# A nanobody against an SMI1/KNR4 family protein

The surface this nanobody covers on its target, a bacterial SMI1/KNR4 family protein, spans a helix bearing charged side chains, several strands, an acidic loop and a loop rich in aromatic residues.

Target sequence: MEQLLTKTEMPEWFSYPREFLRIVEQNLLNFDPWIILEGERLRVRFGGLKKRYPNRNIIPFACREDNDDVACWDKNSRHQVIIIHDFASEGYEYVGKFDSFWDWLRTALEATIEYNE

Starting nanobody: EVQLVESGGGLVQPGGSLTLSCAASGFTVSTYYMAWYRQAPGKKRELVAGIKIDGSTGYMDSVKGRFTISRDNAKNSVYLQMNSLRAEDTAVYYCATYIKRRRGSFTVYILLWGQGTLVTVSS

The predicted pose of the binder on its target:
Amino acid sequence: MEQLLTKTEMPEWFSYPREFLRIVEQNLLNFDPWIILEGERLRVRFGGLKKRYPNRNIIPFACREDNDDVACWDKNSRHQVIIIHDFASEGYEYVGKFDSFWDWLRTALEATIEYNE
Amino acid sequence: EVQLVESGGGLVQPGGSLTLSCAASGFTVSTYYMAWYRQAPGKKRELVAGIKIDGSTGYMDSVKGRFTISRDNAKNSVYLQMNSLRAEDTAVYYCATYIKRRRGSFTVYILLWGQGTLVTVSS
Repeated sequence: MEQLLTKTEMPEWFSYPREFLRIVEQNLLNFDPWIILEGERLRVRFGGLKKRYPNRNIIPFACREDNDDVACWDKNSRHQVIIIHDFASEGYEYVGKFDSFWDWLRTALEATIEYNE
Repeated sequence: EVQLVESGGGLVQPGGSLTLSCAASGFTVSTYYMAWYRQAPGKKRELVAGIKIDGSTGYMDSVKGRFTISRDNAKNSVYLQMNSLRAEDTAVYYCATYIKRRRGSFTVYILLWGQGTLVTVSS
């Protein structure tokens, strides 16, 4: 099982951002309560999101361990990260967005710090 | 100084009703997406309902038609009306939002929870 989605598994519009690949290469995968999705968990979540939100073009890359929230890249905002309340009714799953992967990562790190205080 | 305080939980029979309240301080609820989550023993916290800034609402499928989220801007509060309660609705219910915080030149969004309020539906 590949760690990330392969070219045949991902849609043609998507390629992993270089900054994300560097984080994965450095084995920085756990930002409790956020965790980077990999392997089977990534594929199960990707498949589930496609079924639950068929009108969205999103690729999940991280999830929270304390709830069902998922961080995703969005075709319509390619440099941005969006947060999805997974299992919400279609049309009500959108939480908000970050202007970049780095902005999401800053939030994930801040959450890690606050969760452990 | 931001805070969320949930209340209104209790013991209720199946088919019964409860209203949960979430009082916010330190920020204005009408300028945030506000949500209710719940956590049953041994499970993750799951989204129950949300209310967007524009007032539109959304629900998880298992509570749709039974639960109603609402907001009272004058009281800076959010509510969850729970009807036709079932045993599987037993959980600690949390009010939550991704609160904005500034860190120098950038903004982060921290998931803020209240303390939770226990709802028990007897089987």

All structures and outcomes here are computed, and none has been confirmed by experiment. Each design is compared with the parent sequence, meaning the best so far, and its mutations are carried forward only if it improves on that parent.

## CDR3 and the flanking CDR2

Would Ile110His tighten or loosen the grip on the target? Loosen it, the prediction says. In the binder's CDR3, Ile110 rests against Glu110 and Ala111 of the target helix, whereas with histidine the complex cannot be placed reliably. A polar ring is probably a poor substitute for an aliphatic side chain here.

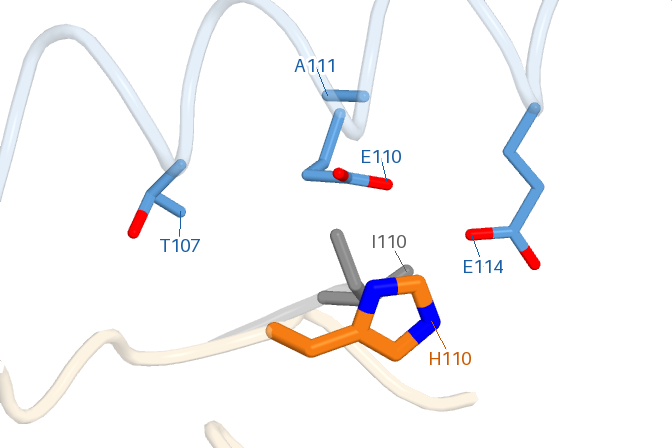
Ile110His near target Thr107, Glu110, Ala111 and Glu114, with the old side chain gray, the new one orange and target residues blue. In every panel, a dashed line is a polar contact in that particular model; a bond that most other predictions lack is treated as absent in the text.

What does Leu111Met do to the interaction? It loosens the modelled interaction. Leu111 of CDR3 lies against target Arg64, and methionine leaves the binding arrangement uncertain. Both are hydrophobic, so shape may be what matters.

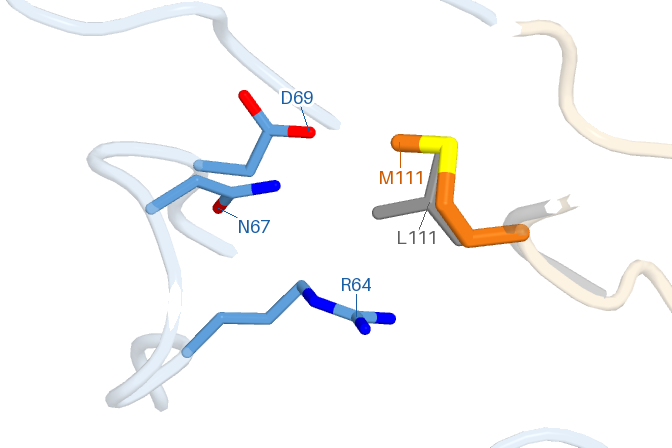
Leu111Met near target Arg64, Asn67 and Asp69.

Should you prioritize Tyr59Trp with Phe106Tyr when choosing binders to make? Yes, predicted binding rises, and both enter the parent sequence. CDR2 residue 59 keeps its backbone hydrogen bonds to target Ser89, and CDR3 residue 106 still leans on target Arg106. These unchanged contacts neither explain the gain nor assign it to one mutation.

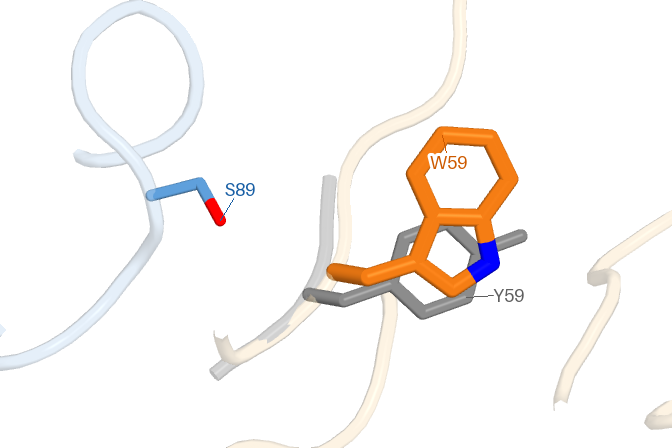
Tyr59Trp beside target Ser89.

Does Tyr109Leu sacrifice binding strength? No, computed strength improves, and the mutation is kept. Like tyrosine, leucine at this CDR3 position meets target Phe98 and hydrogen bonds through its backbone to target Thr107, so the ring seems dispensable. Elsewhere, binder Tyr33 gains a hydrogen bond to the target Tyr92 backbone and binder Tyr98 settles against target His85, while binder Ile110 loses touch with target Glu114.

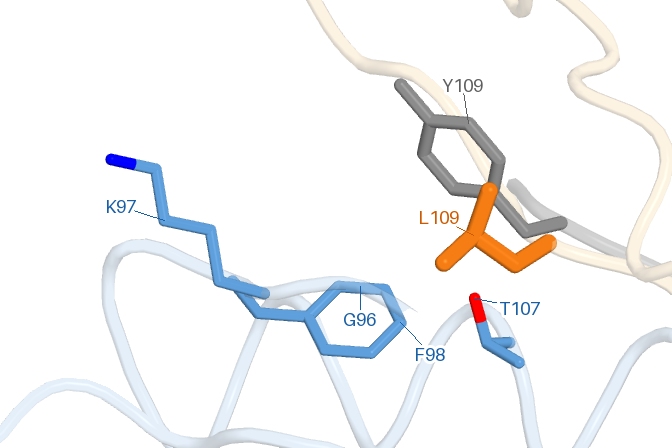
Tyr109Leu near target Gly96, Lys97, Phe98 and Thr107.

What is Leu111Val likely to do to binding? It is predicted to diminish it greatly. Leucine's contact with target Arg64 gives way to a complex with no dependable arrangement. Valine is shorter and methionine more flexible, which suggests that this site needs leucine's particular reach and branching.

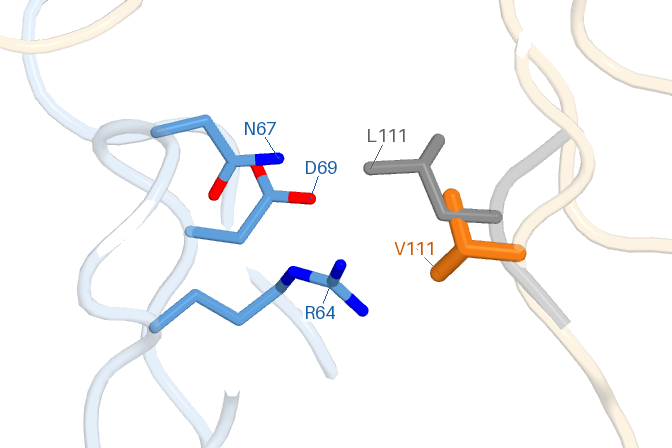
Leu111Val near target Arg64, Asn67 and Asp69.

## Polar contacts along the helix and aromatic loop

Would Ser56Gly with Arg103Gly tighten or loosen the grip? Loosen it, by prediction. CDR2 residue 56 only grazes target Tyr92 either way, but CDR3 gives up the salt bridge from Arg103 to target Glu110. That loss is a plausible cause, although neither mutation is tested alone.

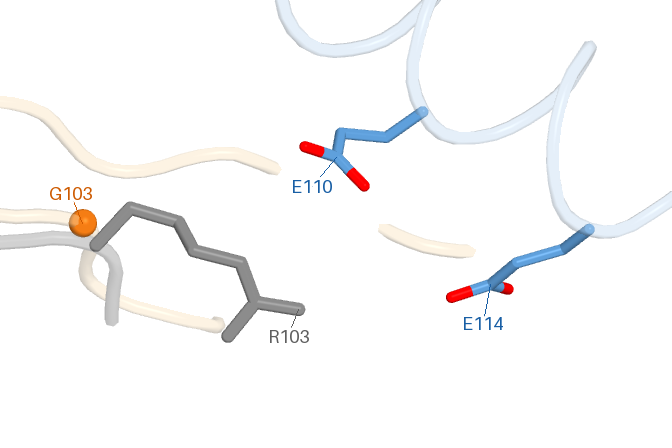
Arg103Gly near target Glu110 and Glu114.

What does Thr57Asn do to the interaction? Nothing notable; the modelled interaction holds. In CDR2, a faint contact with target Tyr92 becomes a backbone hydrogen bond. Threonine makes that bond in the starting nanobody too, so asparagine may offer little new.

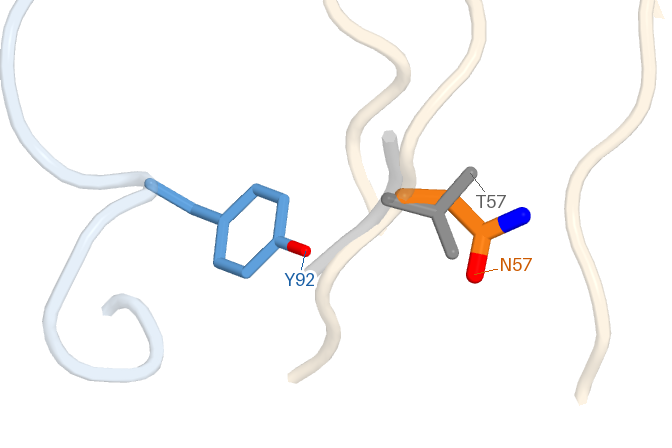
Thr57Asn beside target Tyr92.

Does Tyr106His deserve priority? Not particularly, as predicted binding is about the same. Histidine retains the CDR3 packing against target Arg106 and adds a hydrogen bond to it, a reminder that an extra bond need not bring a benefit.

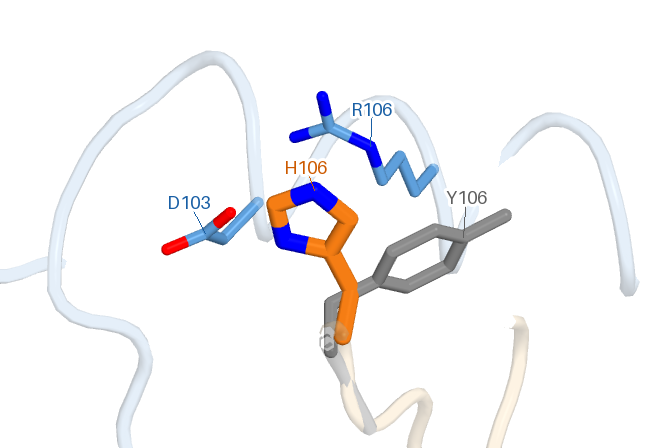
Tyr106His near target Asp103 and Arg106.

Does Lys52His sacrifice binding strength? Yes, computed strength falls. Lys52 of CDR2 lies along target Tyr92 and hydrogen bonds to the target Gly91 backbone, whereas histidine only brushes target Tyr92 and Tyr94. The contacts that binder Tyr33 and Tyr98 gained earlier also disappear. Histidine probably lacks the reach to engage this loop.

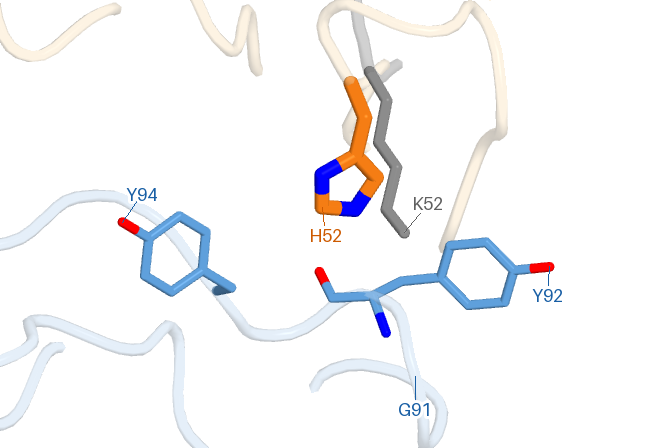
Lys52His near target Gly91, Tyr92 and Tyr94.

## Around CDR1

What is Tyr33Asp likely to do to binding? It is predicted to enhance it, and aspartate joins the parent sequence. The binder's tyrosine sits against target His85 and bonds to the target Tyr92 backbone, while aspartate scarcely reaches target Tyr94. Binder Ile110 regains target Glu114, but binder Tyr98 loses its packing with target Ile83 and His85. These changes, mostly losses, do not explain the improvement.

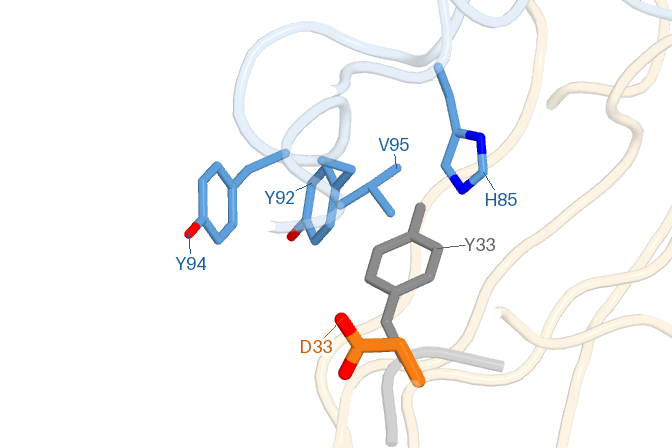
Tyr33Asp near target His85, Tyr92, Tyr94 and Val95.

Would Ala35Gly tighten or loosen the grip? Likely neither, according to the prediction. This CDR1 residue has no lasting contact with the target in either form. In the framework, Tyr37 loses contact with target Asn67 and Asp69, and Leu47 with target Ala88, at no evident cost.

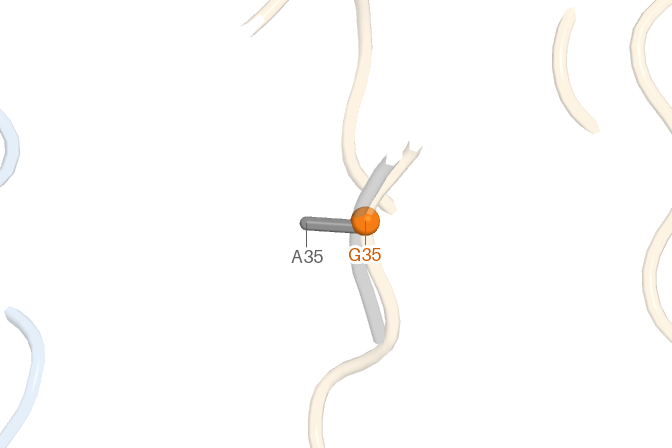
Ala35Gly, with no target residue close enough to be drawn.

## CDR2 at the aromatic loop, CDR3 at the helix

What does Gly58Leu do to the interaction? Little; the modelled interaction holds. Glycine hardly meets target Ser89 and Tyr92, while leucine rests on that tyrosine. Binder Lys52 gains a bond to the target Tyr92 backbone and binder Trp59 packs against target Ser89, but binder Thr57 loses its bond to target Tyr92. The changes may offset one another.

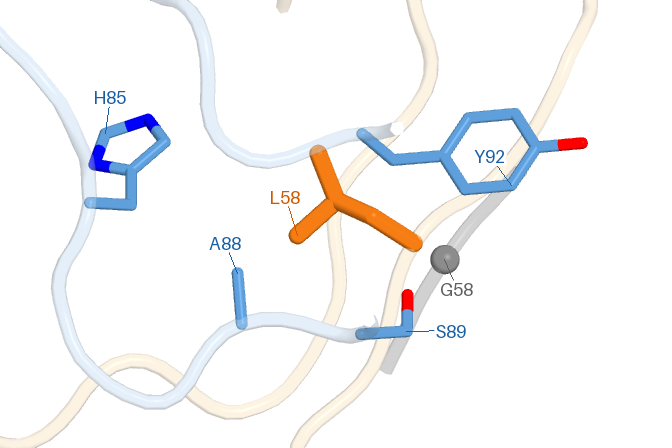
Gly58Leu near target His85, Ala88, Ser89 and Tyr92.

Should you prioritize Gly58Val with Tyr106Phe? No, predicted binding falls sharply. In the parent sequence these positions skim the target's aromatic loop and lean on its Arg106, respectively, but the new complex is too uncertain to read. The starting nanobody accommodates Phe106, so suspicion falls on valine, though this design does not isolate it.

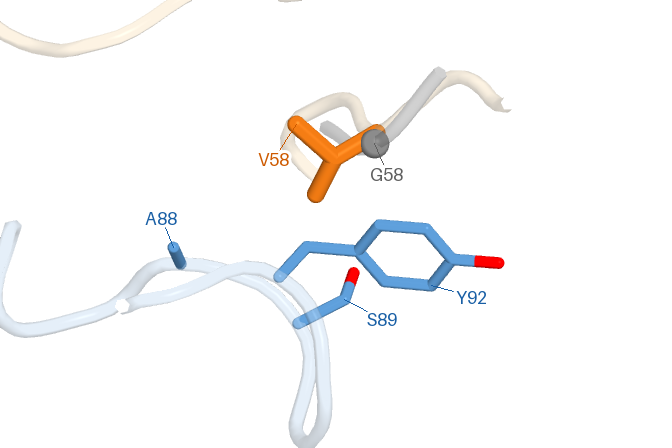
Gly58Val near target Ala88, Ser89 and Tyr92.

Does Ser56Ile sacrifice binding strength? No, computed strength improves, and isoleucine is carried forward. Residue 56 still only grazes target Tyr92. That tyrosine, however, gains a backbone hydrogen bond with binder Met34 and packing with binder Leu47, while losing its bond to binder Thr57. Binder Trp59 also settles against target Ser89. The benefit may therefore be indirect, through the seating of the loop.

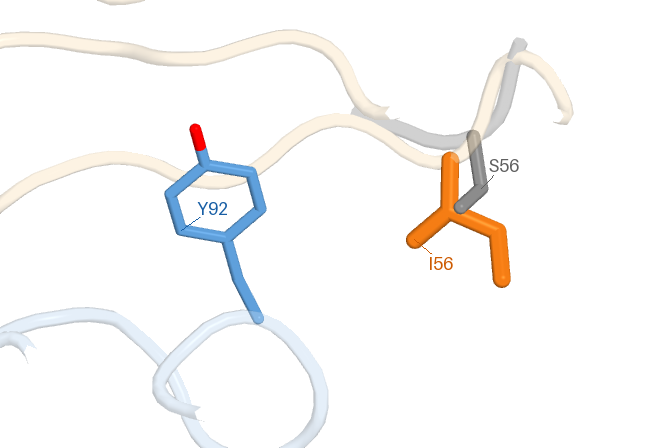
Ser56Ile beside target Tyr92.

What is Trp59Tyr likely to do to binding? It is expected to diminish it. Tyrosine keeps a backbone hydrogen bond to target Ser89 but loses both the backbone-to-backbone bond and the packing there. This reversal isolates position 59 and suggests that the larger ring helps hold CDR2 against the loop.

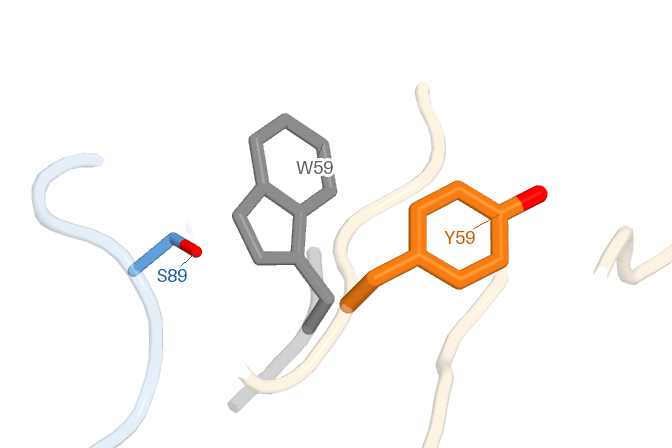
Trp59Tyr beside target Ser89.

Would Gly58Tyr with Leu109Ile tighten or loosen the grip? Loosen it, in the prediction. Ile109 preserves leucine's contacts with target Phe98 and Thr107. Tyr58 gains packing with target His85 and Tyr92, but binder Met34, Leu47 and Lys52 lose contacts with the latter. The new ring may displace better partners, although an effect of isoleucine cannot be excluded.

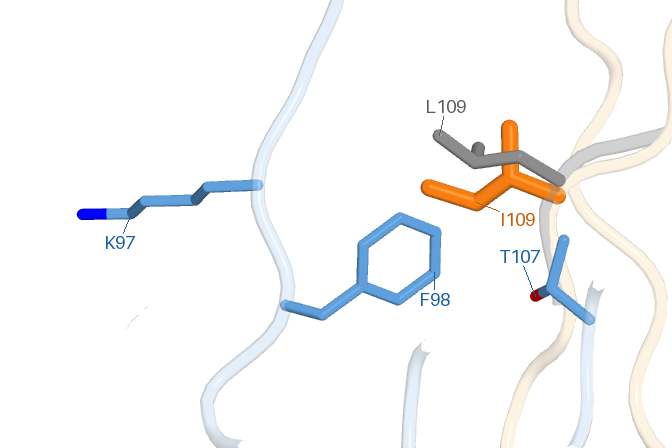
Leu109Ile near target Lys97, Phe98 and Thr107.

What does Tyr106Trp do to the interaction? Nothing notable is predicted. Tryptophan lies against target Arg106 as tyrosine and histidine do, so several flat rings seem able to partner this arginine.

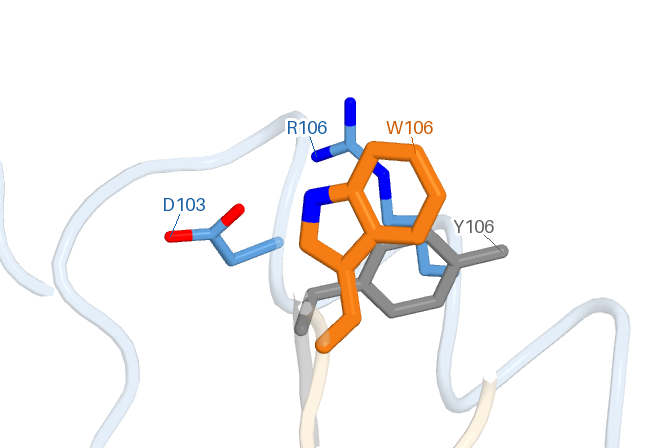
Tyr106Trp near target Asp103 and Arg106.

Does Gly58Thr deserve priority? No, predicted binding falls. Threonine turns glycine's light touch into packing against target Tyr92, but leucine does that without penalty. Branching next to the backbone, which threonine shares with valine, may fit poorly at this CDR2 position.

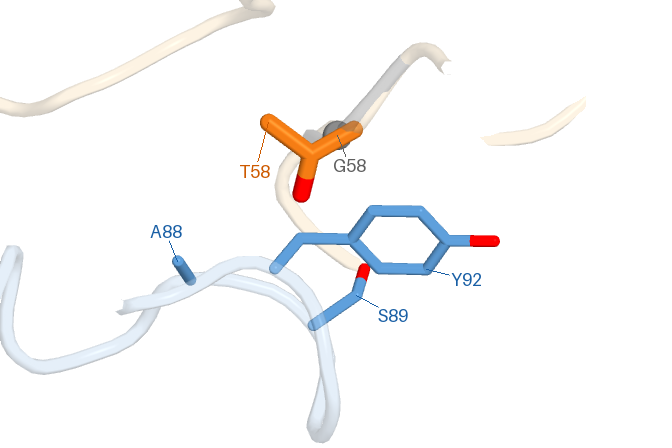
Gly58Thr near target Ala88, Ser89 and Tyr92.

## The whole interface

The best design carries Tyr33Asp, Ser56Ile, Tyr59Trp, Phe106Tyr and Tyr109Leu. It is predicted to bind far better than the starting nanobody, and its interface is modelled with confidence.

Final sequence: EVQLVESGGGLVQPGGSLTLSCAASGFTVSTYDMAWYRQAPGKKRELVAGIKIDGITGWMDSVKGRFTISRDNAKNSVYLQMNSLRAEDTAVYYCATYIKRRRGSYTVLILLWGQGTLVTVSS

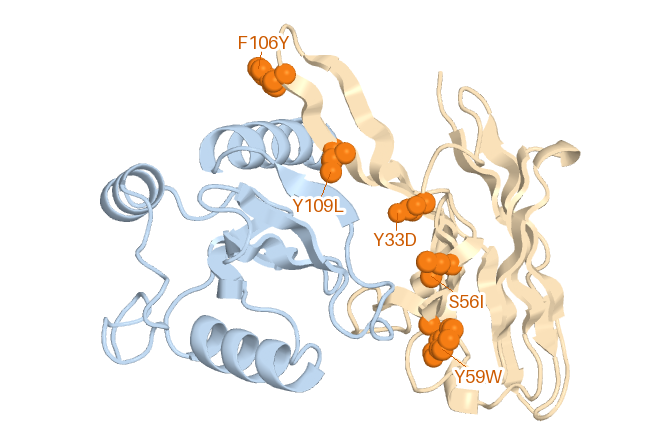
The final complex, with the target pale blue, the binder pale orange and side chains that differ from the start as orange spheres.

In CDR3, the predictions favor aliphatic side chains: Leu109 against target Phe98, Ile110 against the helix and Leu111 against target Arg64. Arg103 appears worth keeping opposite target Glu110, while binder position 106 accepts tyrosine, histidine or tryptophan.

Around the target's aromatic loop, they favor the long Lys52, the broad ring of Trp59 and glycine or leucine at 58, along with Asp33 and Ile56, whose benefits may be indirect. Framework Tyr37, Lys44 and Arg45 meet the acidic loop, but their preferences are untested.

The predictions argue against histidine at binder positions 52 and 110, methionine or valine at 111, and threonine at 58. Valine and tyrosine at 58 are also suspect, though each appears only alongside another mutation.